The binder, a nanobody, covers a stretch of β-strands and neighbouring loops on a DUF6504 domain-containing protein from unclassified Bacillota. This surface mixes small and aliphatic side chains with a few polar and acidic ones.

Target sequence: MSKRIGAHVRVIEAQSGAPAQFYWSNRWNRVAGIVDSWRESGEWWDGEEEKSYYLVSLASGGCYELCREAPGQWVLSRVLD

Starting design: QVQLVESGGGLVQPGGSLRLSCAASGSNFRLAIMGWYRQAPGKQRELVAHINARGKTDYADSVKGRFTISRDNAKNTVYLQMNSLKPEDTAVYYCNEAVYEYSSSSNDYELVPKSWGQGTQVTVSS

Modelled complex:
Amino acid sequence: MSKRIGAHVRVIEAQSGAPAQFYWSNRWNRVAGIVDSWRESGEWWDGEEEKSYYLVSLASGGCYELCREAPGQWVLSRVLD
Amino acid sequence: QVQLVESGGGLVQPGGSLRLSCAASGSNFRLAIMGWYRQAPGKQRELVAHINARGKTDYADSVKGRFTISRDNAKNTVYLQMNSLKPEDTAVYYCNEAVYEYSSSSNDYELVPKSWGQGTQVTVSS
């Protein structure tokens, strides 16, 4: 089961730019593992940049889809069960 | 922790087919990267195929077009369909679970094997 969120979140990035921690539910959540990652192209004629998606898991369970829409601009796009 | 049990190995003639199965017990199977490795006598263990949680696959060049990895998350099972088998495919085949984990020492993610099965022998001989 997944739930669309769309909320802006703060993220601490690893060296590669992958999310290492994200602020959600009034706490920092440490990413335990990267389940998948991919990129989606933006509309080049509109100046939109490529977006990077990461499906991450936490030690407590649960799976989260995080999107970097631009440098320093992260969205929690989905929560998966 | 996850326990992995391989089955389906055996003796087969060149050109034949086998289907390996790996049954996993563990709550996080659906999120794991599952893989098949093989080790022939006197050689290092080598990757055969990986499949991630979303079904994205990757294969060693030596098996592309002949082997197919798949997963059934409802049964916590990963499969390796091996067709057009050759004598050089003879090896012990191991199932593996791995995760990209964050490492503070490198400040990045590393592919970390979590569990290995005990292996199943595949012998291709005329």
């Amino acid at each position: 089961m997944s739930k669309r969120i769309g909320a802006h979140v703060r993220v601490i990035e690893a060296q590669s730019g992958a999310p290492a921690q994200f602020y959600w539910s009034n706490r920092w959540n440490r990413v335990a593992g990267i389940v998948d990652s991919w990129r989606e192209s933006g509309e080049w004629w509109d100046g939109e940049e490529e977006k990077s998606y990461y499906l991450v898991s936490l030690a407590s369970g649960g799976c989260y889809e995080l999107c970097r829409e631009a440098p320093g601009q992260w969205v929690l796009s989905r929560v998966l069960d | 922790q996850v326990q992995l049990v391989e089955s389906g190995g055996g003796l087969v003639q060149p050109g034949g087919s086998l289907r390996l199965s790996c049954a996993a017990s563990g709550s996080n199977f659906r999120l794991a990267i599952m893989g098949w490795y093989r080790q022939a006598p006197g050689k290092q263990r080598e990757l055969v195929a990986h499949i991630n949680a979303r079904g994205k696959t990757d294969y060693a060049d030596s098996v592309k077009g002949r082997f197919t990895i798949s997963r059934d998350n409802a049964k916590n099972t990963v499969y390796l369909q091996m067709n057009s088998l050759k004598p050089e495919d003879t090896a012990v085949y191991y199932c593996n679970e791995a995760v990209y984990e964050y490492s503070s020492s490198s400040n990045d993610y590393e592919l970390v094997p979590k569990s290995w099965g005990q292996g199943t022998q595949v012998t291709v001989s005329s």

All structures and effects here come from structure prediction, with no binding measured. Residues are numbered sequentially along each chain, not by an antibody scheme. Substitutions are always in the binder, and each step modifies the running best, initially the starting design.

## Step 1: Asn52Asp and Ser106Tyr

Asn52 in CDR2 hydrogen-bonds to target Asp36, and Ser106 in CDR3 grazes target Gln15. Under Asn52Asp and Ser106Tyr, predicted affinity drops sharply. The variant cannot be placed reliably on the target. Repulsion between the aspartates is plausible, but the tyrosine may also contribute.

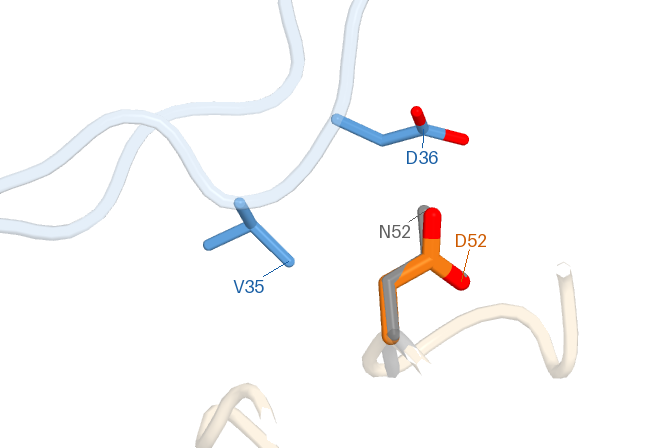
Asn52Asp overlaid on the earlier pose near target Val35 and Asp36, with the old side chain gray, the new one orange and target residues blue. Here and below, any dashes link polar atoms that lie close in one sampled model; the text follows the consensus of the predictions, so the two can differ.

## Step 2: Glu101Phe and Asp108Ser

In CDR3, Glu101 brushes target Ala32, while Asp108 packs against target Ser16 and hydrogen-bonds to it, backbone included. After Glu101Phe and Asp108Ser, the binder is predicted to bind much more loosely. No dependable complex emerges. Serine may be too short to keep the aspartate's bonds, although neither substitution is tested alone.

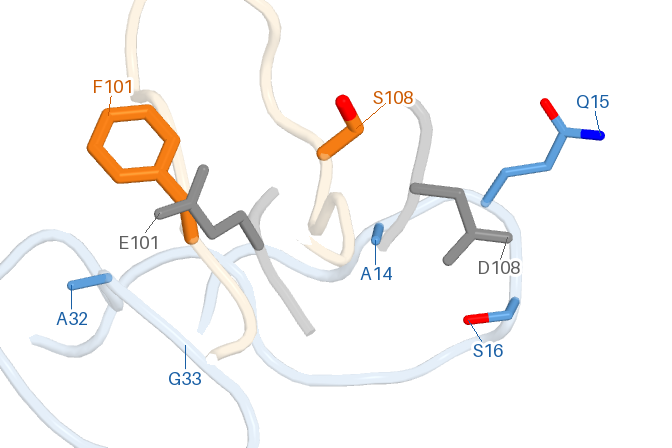
Glu101Phe and Asp108Ser overlaid on the earlier pose near target Gln15, Ser16 and Ala32.

## Step 3: Arg54Ile and Asp108Leu

Arg54 in CDR2 lies against target Asp36, Trp38 and Leu55 and forms a salt bridge with Asp36; Asp108 holds target Ser16. The short version for Arg54Ile and Asp108Leu: far worse predicted binding. The binding mode becomes uncertain. Both substitutions remove charged, hydrogen-bonding groups, and either could be responsible.

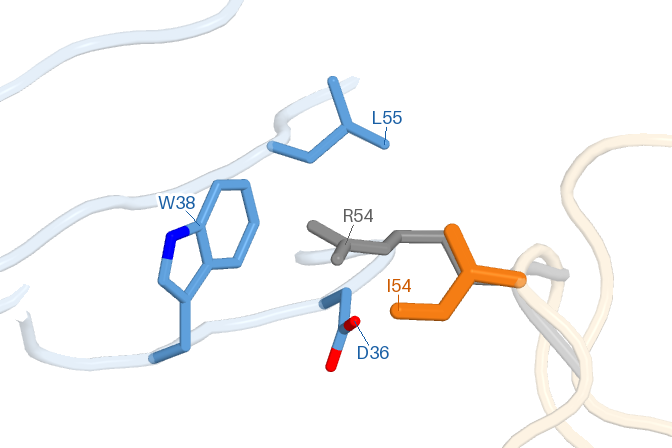
Arg54Ile overlaid on the earlier pose near target Asp36, Trp38 and Leu55.

## Step 4: Lys56Glu

Lys56 in CDR2 also forms a salt bridge with target Asp36. Predicted binding by the Lys56Glu variant trails that of the running best. Its placement is unreliable, perhaps because the charge reversal turns attraction to Asp36 into repulsion.

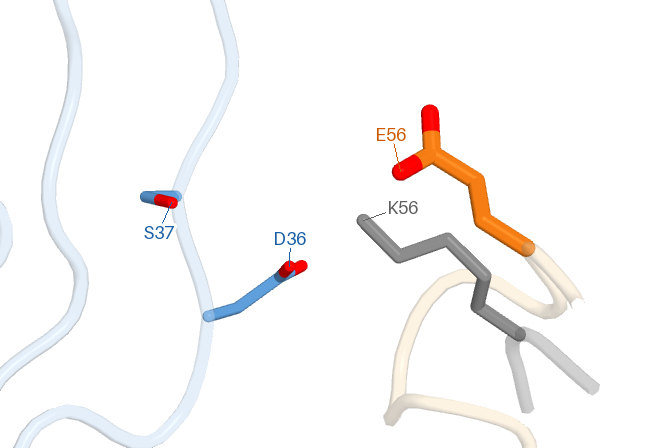
Lys56Glu near target Asp36 and Ser37.

## Step 5: Asn52Gly

Asn52Gly removes the side chain that hydrogen-bonds to target Asp36. Under this substitution, predicted affinity goes up, and the variant becomes the running best.

Gly52 only skims target Val35 and Asp36, but binder Ile33 and Ala53 now pack against Val35, and Ala53 pairs with it backbone to backbone. Binder Arg54 loses its salt bridge to Asp36, and Asn107 its packing against target Ala14. Removing the side chain probably lets CDR2 settle closer to the target strand.

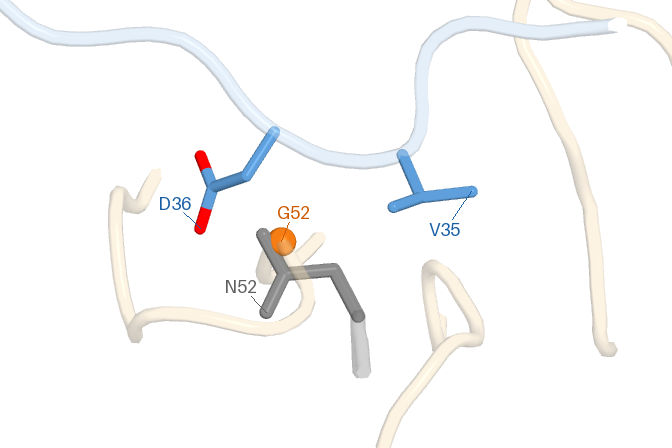
Asn52Gly near target Val35 and Asp36.

## Step 6: Gly52Tyr

Gly52Tyr puts an aromatic ring where glycine skims target Val35 and Asp36. After this substitution, the binder is expected to bind far more loosely. Tyr52 packs against Asp36, and binder Lys56 gains a hydrogen bond to the target Ser37 backbone. However, binder Ala53 loses its hold on Val35, and Arg54 a salt bridge to target Glu65. The ring appears to prop the loop away.

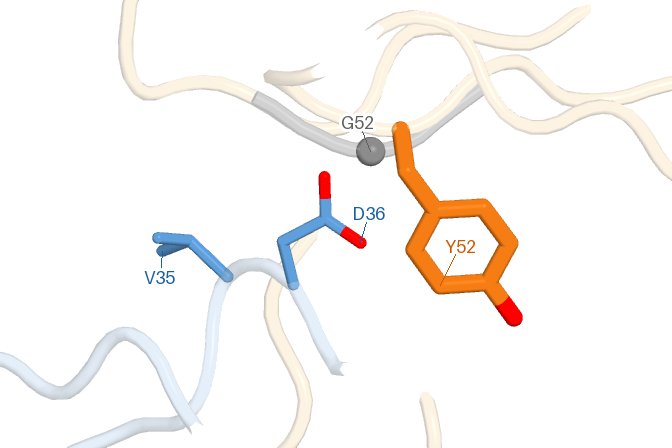
Gly52Tyr near target Val35 and Asp36.

## Step 7: Gly52Pro and Arg54Lys

Gly52 sits lightly against the target strand, while Arg54 contacts target Asp36 and Trp38 and pairs with Glu65. The short version for Gly52Pro and Arg54Lys: much worse modelled binding.

Pro52 grazes Asp36, and Lys54 keeps most of arginine's interactions, though not its packing against Asp36. Binder Val99 gains contact with target Val35, but Ala53 loses its own, and binder Leu31 leaves target Cys63. Proline may distort the loop, although the lysine could share the cost.

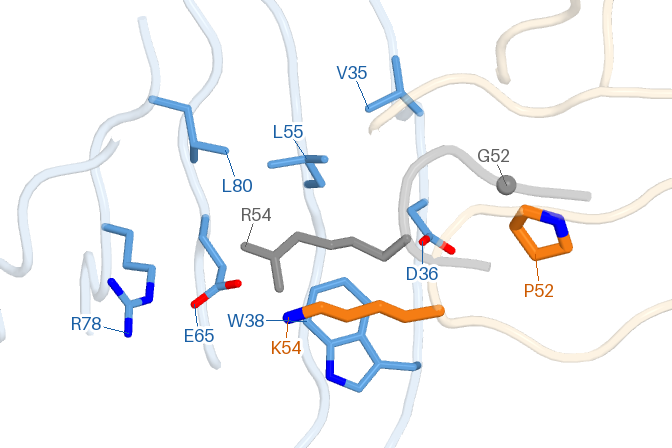
Gly52Pro and Arg54Lys near target Val35, Asp36, Trp38 and Glu65.

## Step 8: Tyr102Phe

Tyr102 in CDR3 rests against target Ala14. Predicted binding by the Tyr102Phe variant resembles that of the running best, which is retained. Phenylalanine makes the same contact, suggesting that the hydroxyl adds little.

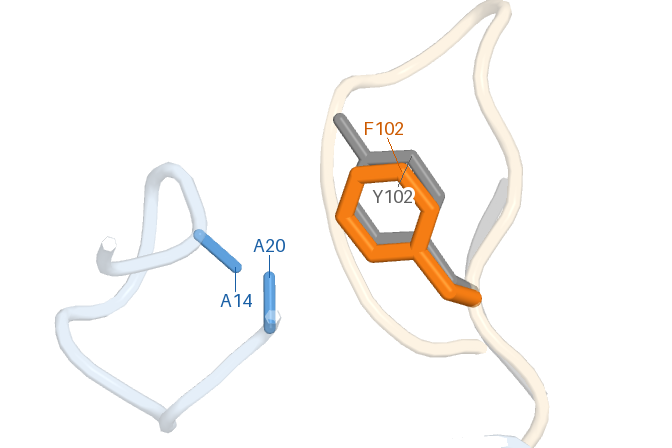
Tyr102Phe near target Ala14 and Ala20.

## Step 9: Lys56Ser

In the running best, Lys56 only brushes target Asp36 and Ser37. Under Lys56Ser, predicted affinity rises, and the substitution is carried forward. Ser56 hydrogen-bonds to Asp36 through both backbone and side chain, and also to the Ser37 backbone. A short polar residue seems to fit this close approach better than a long charged one.

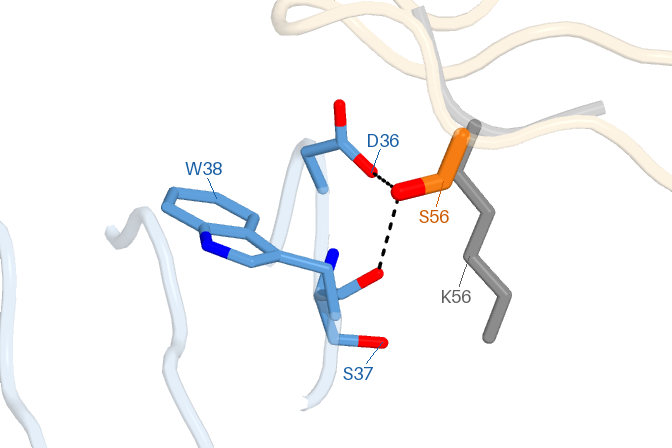
Lys56Ser near target Asp36, Ser37 and Trp38.

## Step 10: Ser56Arg

Ser56 is hydrogen-bonded to target Asp36 and Ser37. After Ser56Arg, the binder is predicted to bind more loosely. Arginine loses those bonds and makes only glancing contact, much as lysine does in the Gly52 design. Geometry apparently matters more here than opposite charge.

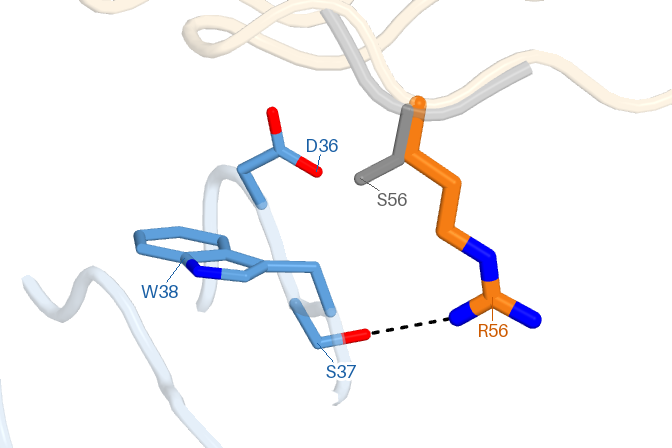
Ser56Arg near target Asp36, Ser37 and Trp38.

## Step 11: Gly52Phe

Gly52 still makes only light contact with target Val35 and Asp36. The short version for Gly52Phe: far worse computed binding. Phe52 packs against Asp36, and binder Tyr109 gains contact with target Gly33. Yet the backbone hydrogen bonds from binder Ala53 to Val35 and from Gly55 to Asp36 disappear, as does Arg54's packing against target Leu55. The parallel with tyrosine points to bulk rather than the hydroxyl.

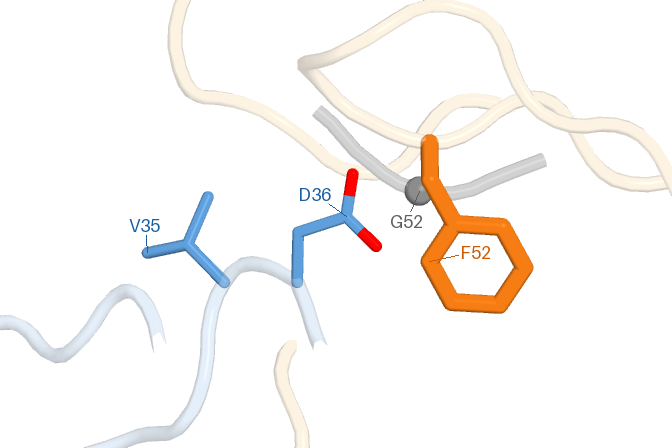
Gly52Phe near target Val35 and Asp36.

## Step 12: Tyr102Thr

Tyr102Thr removes the ring that rests against target Ala14. Predicted binding by this variant is similar to that of the running best, which stays. Threonine makes no lasting target contact, so the ring's packing appears dispensable.

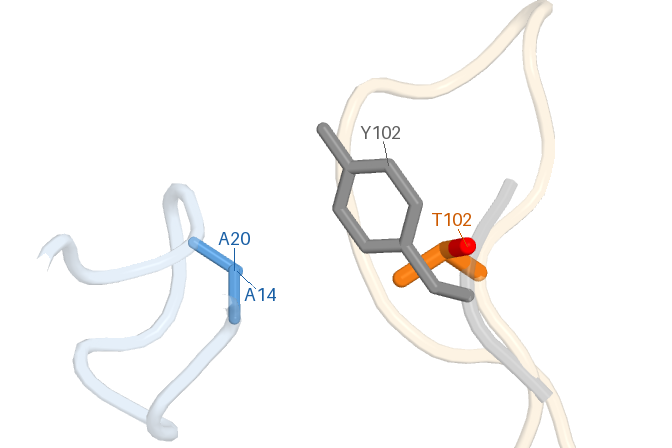
Tyr102Thr near target Ala14 and Ala20.

## Step 13: Tyr100Phe

Tyr100 in CDR3 packs against target Ile34 and pairs with it backbone to backbone. Under Tyr100Phe, predicted affinity holds steady, and the running best is unchanged. Both interactions persist, presumably because neither needs the hydroxyl.

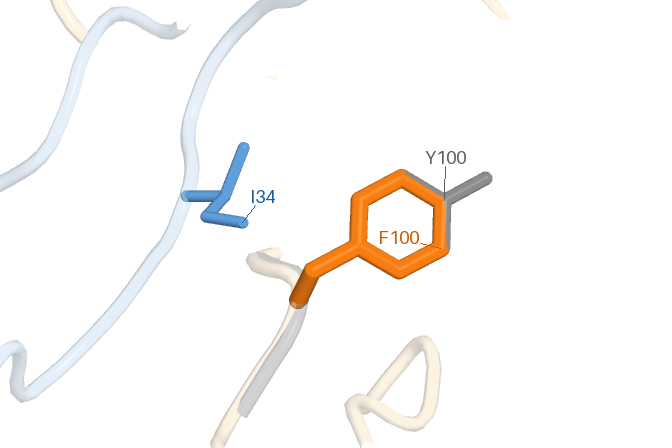
Tyr100Phe near target Ile34.

## Step 14: Asn107Leu and Tyr109Phe

In CDR3, Asn107 pairs with target Gln15 backbone to backbone. Tyr109 packs against target Ala14, Ala18, Val31 and Ile34 and hydrogen-bonds to the Pro19 backbone. After Asn107Leu and Tyr109Phe, the binder is predicted to bind more tightly, and both are carried forward.

Leu107 keeps the backbone bond. Phe109 gives up the hydrogen bond but extends its packing to target Pro19 and Ala20. A nonpolar ring may sit better in this hydrophobic patch, although the gain can be credited only to the pair.

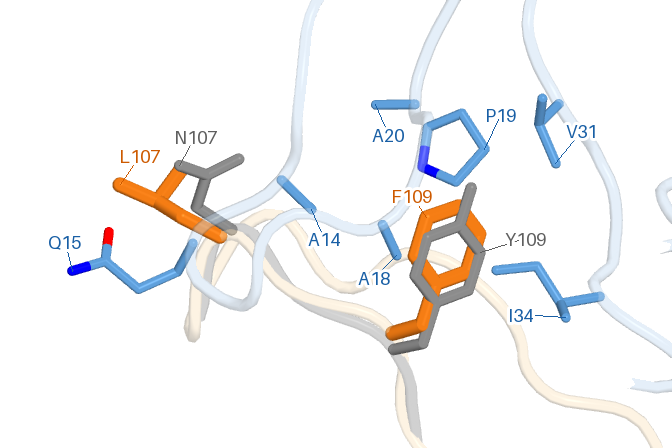
Asn107Leu and Tyr109Phe near target Ala14, Gln15, Ala18, Pro19, Ala20, Val31 and Ile34.

## Step 15: Gly55Phe

Gly55 in CDR2 hydrogen-bonds to target Asp36 through its backbone. The short version for Gly55Phe: little or no predicted change, so glycine stays. Phe55 keeps that bond and adds no packing, suggesting that its ring points away from the target.

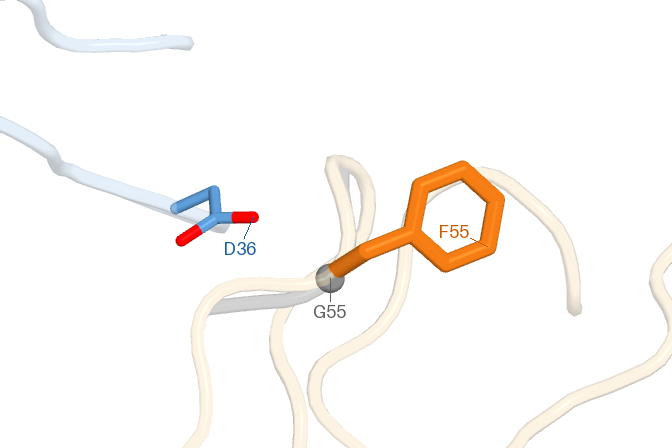
Gly55Phe near target Asp36.

## Step 16: Gly52Leu and Ser106Ala

Gly52 skims target Val35 and Asp36, and Ser106 skims target Gln15. Predicted binding by the Gly52Leu and Ser106Ala variant falls far behind that of the running best.

Leu52 packs against Asp36, Ala106 still grazes Gln15, and binder Arg30 gains a salt bridge to target Asp81. Binder Arg54 loses target Leu55 and Glu65, and Gly55 its bond to Asp36. Given the aromatic variants at position 52, leucine is the likelier cause, though it is not isolated.

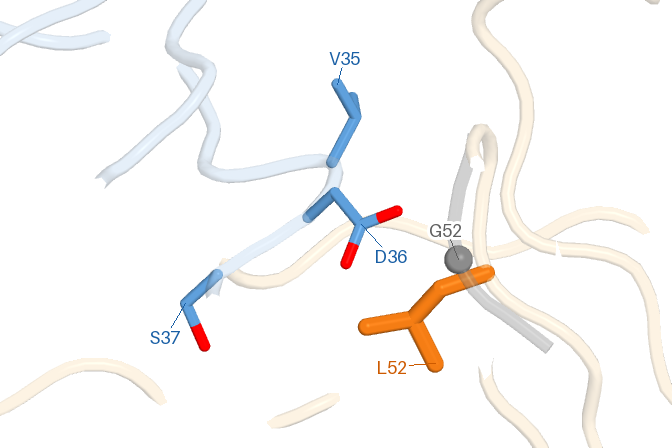
Gly52Leu near target Val35, Asp36 and Ser37.

## Step 17: Leu31Phe and Leu107Gln

Leu31 in CDR1 packs against target Cys63, and Leu107 pairs with the target Gln15 backbone. Under Leu31Phe and Leu107Gln, predicted affinity stays level, and neither is kept. Phe31 retains Cys63 and also reaches target Leu80, while Gln107 preserves the backbone bond. The contacts do not explain why the extra packing brings no net gain.

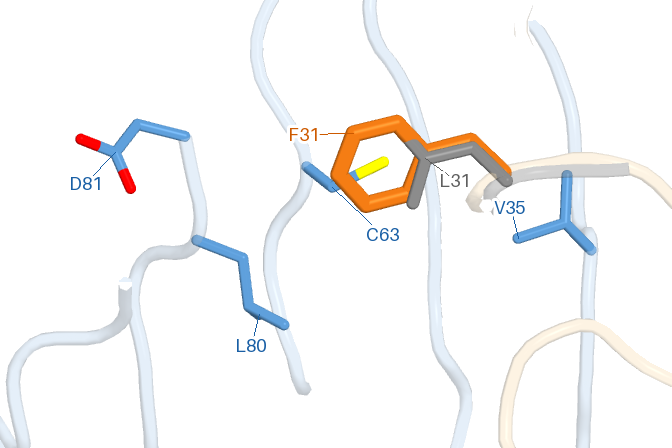
Leu31Phe near target Val35, Cys63, Leu80 and Asp81.

## What this target wants from a binder

The best design overall, from step 14, carries Asn52Gly, Lys56Ser, Asn107Leu and Tyr109Phe. Its interface is modelled with confidence, and its predicted binding is far better than that of the starting design.

Final design: QVQLVESGGGLVQPGGSLRLSCAASGSNFRLAIMGWYRQAPGKQRELVAHIGARGSTDYADSVKGRFTISRDNAKNTVYLQMNSLKPEDTAVYYCNEAVYEYSSSSLDFELVPKSWGQGTQVTVSS

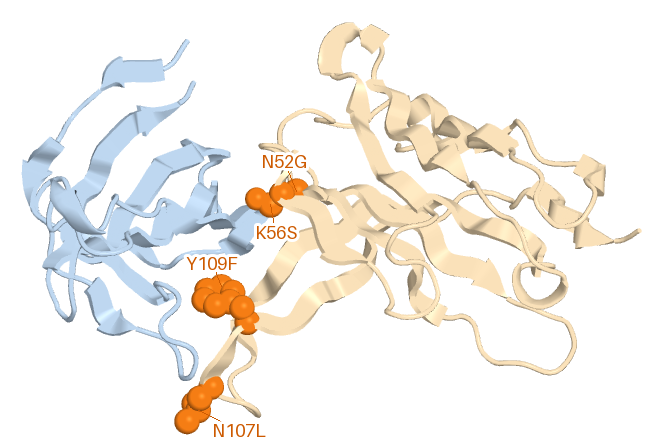
The whole final complex, with the target pale blue, the binder pale orange and side chains that differ from the start as orange spheres.

The predictions favor a CDR2 that lies close against target Val35 to Ser37. Glycine at binder position 52 appears to allow this, so that Ile33 and Ala53 pack against Val35 and the backbone of residues 53 to 56 hydrogen-bonds to Asp36. Position 56 does best with serine, a short polar residue, ahead of lysine or arginine. Arg54 supplies a long, positive side chain that covers target Trp38 and Leu55 and reaches Glu65, though it is never changed alone.

In CDR3, the predictions favor keeping the backbone pairing of position 100 with target Ile34 and of position 107 with target Gln15, the hydrogen bonds of Asp108 to target Ser16, and an aromatic ring at 109 in the nonpolar patch. Phenylalanine there is favored in combination with Leu107. Binder positions 55 and 102 tolerate the substitutions tried, and position 100 accepts either tyrosine or phenylalanine.

The predictions most clearly disfavor bulk at position 52, where new contacts come at the expense of the loop's backbone bonds. Acidic residues facing target Asp36 are also best avoided, and replacing Asp108 looks risky, although that evidence comes only from paired substitutions.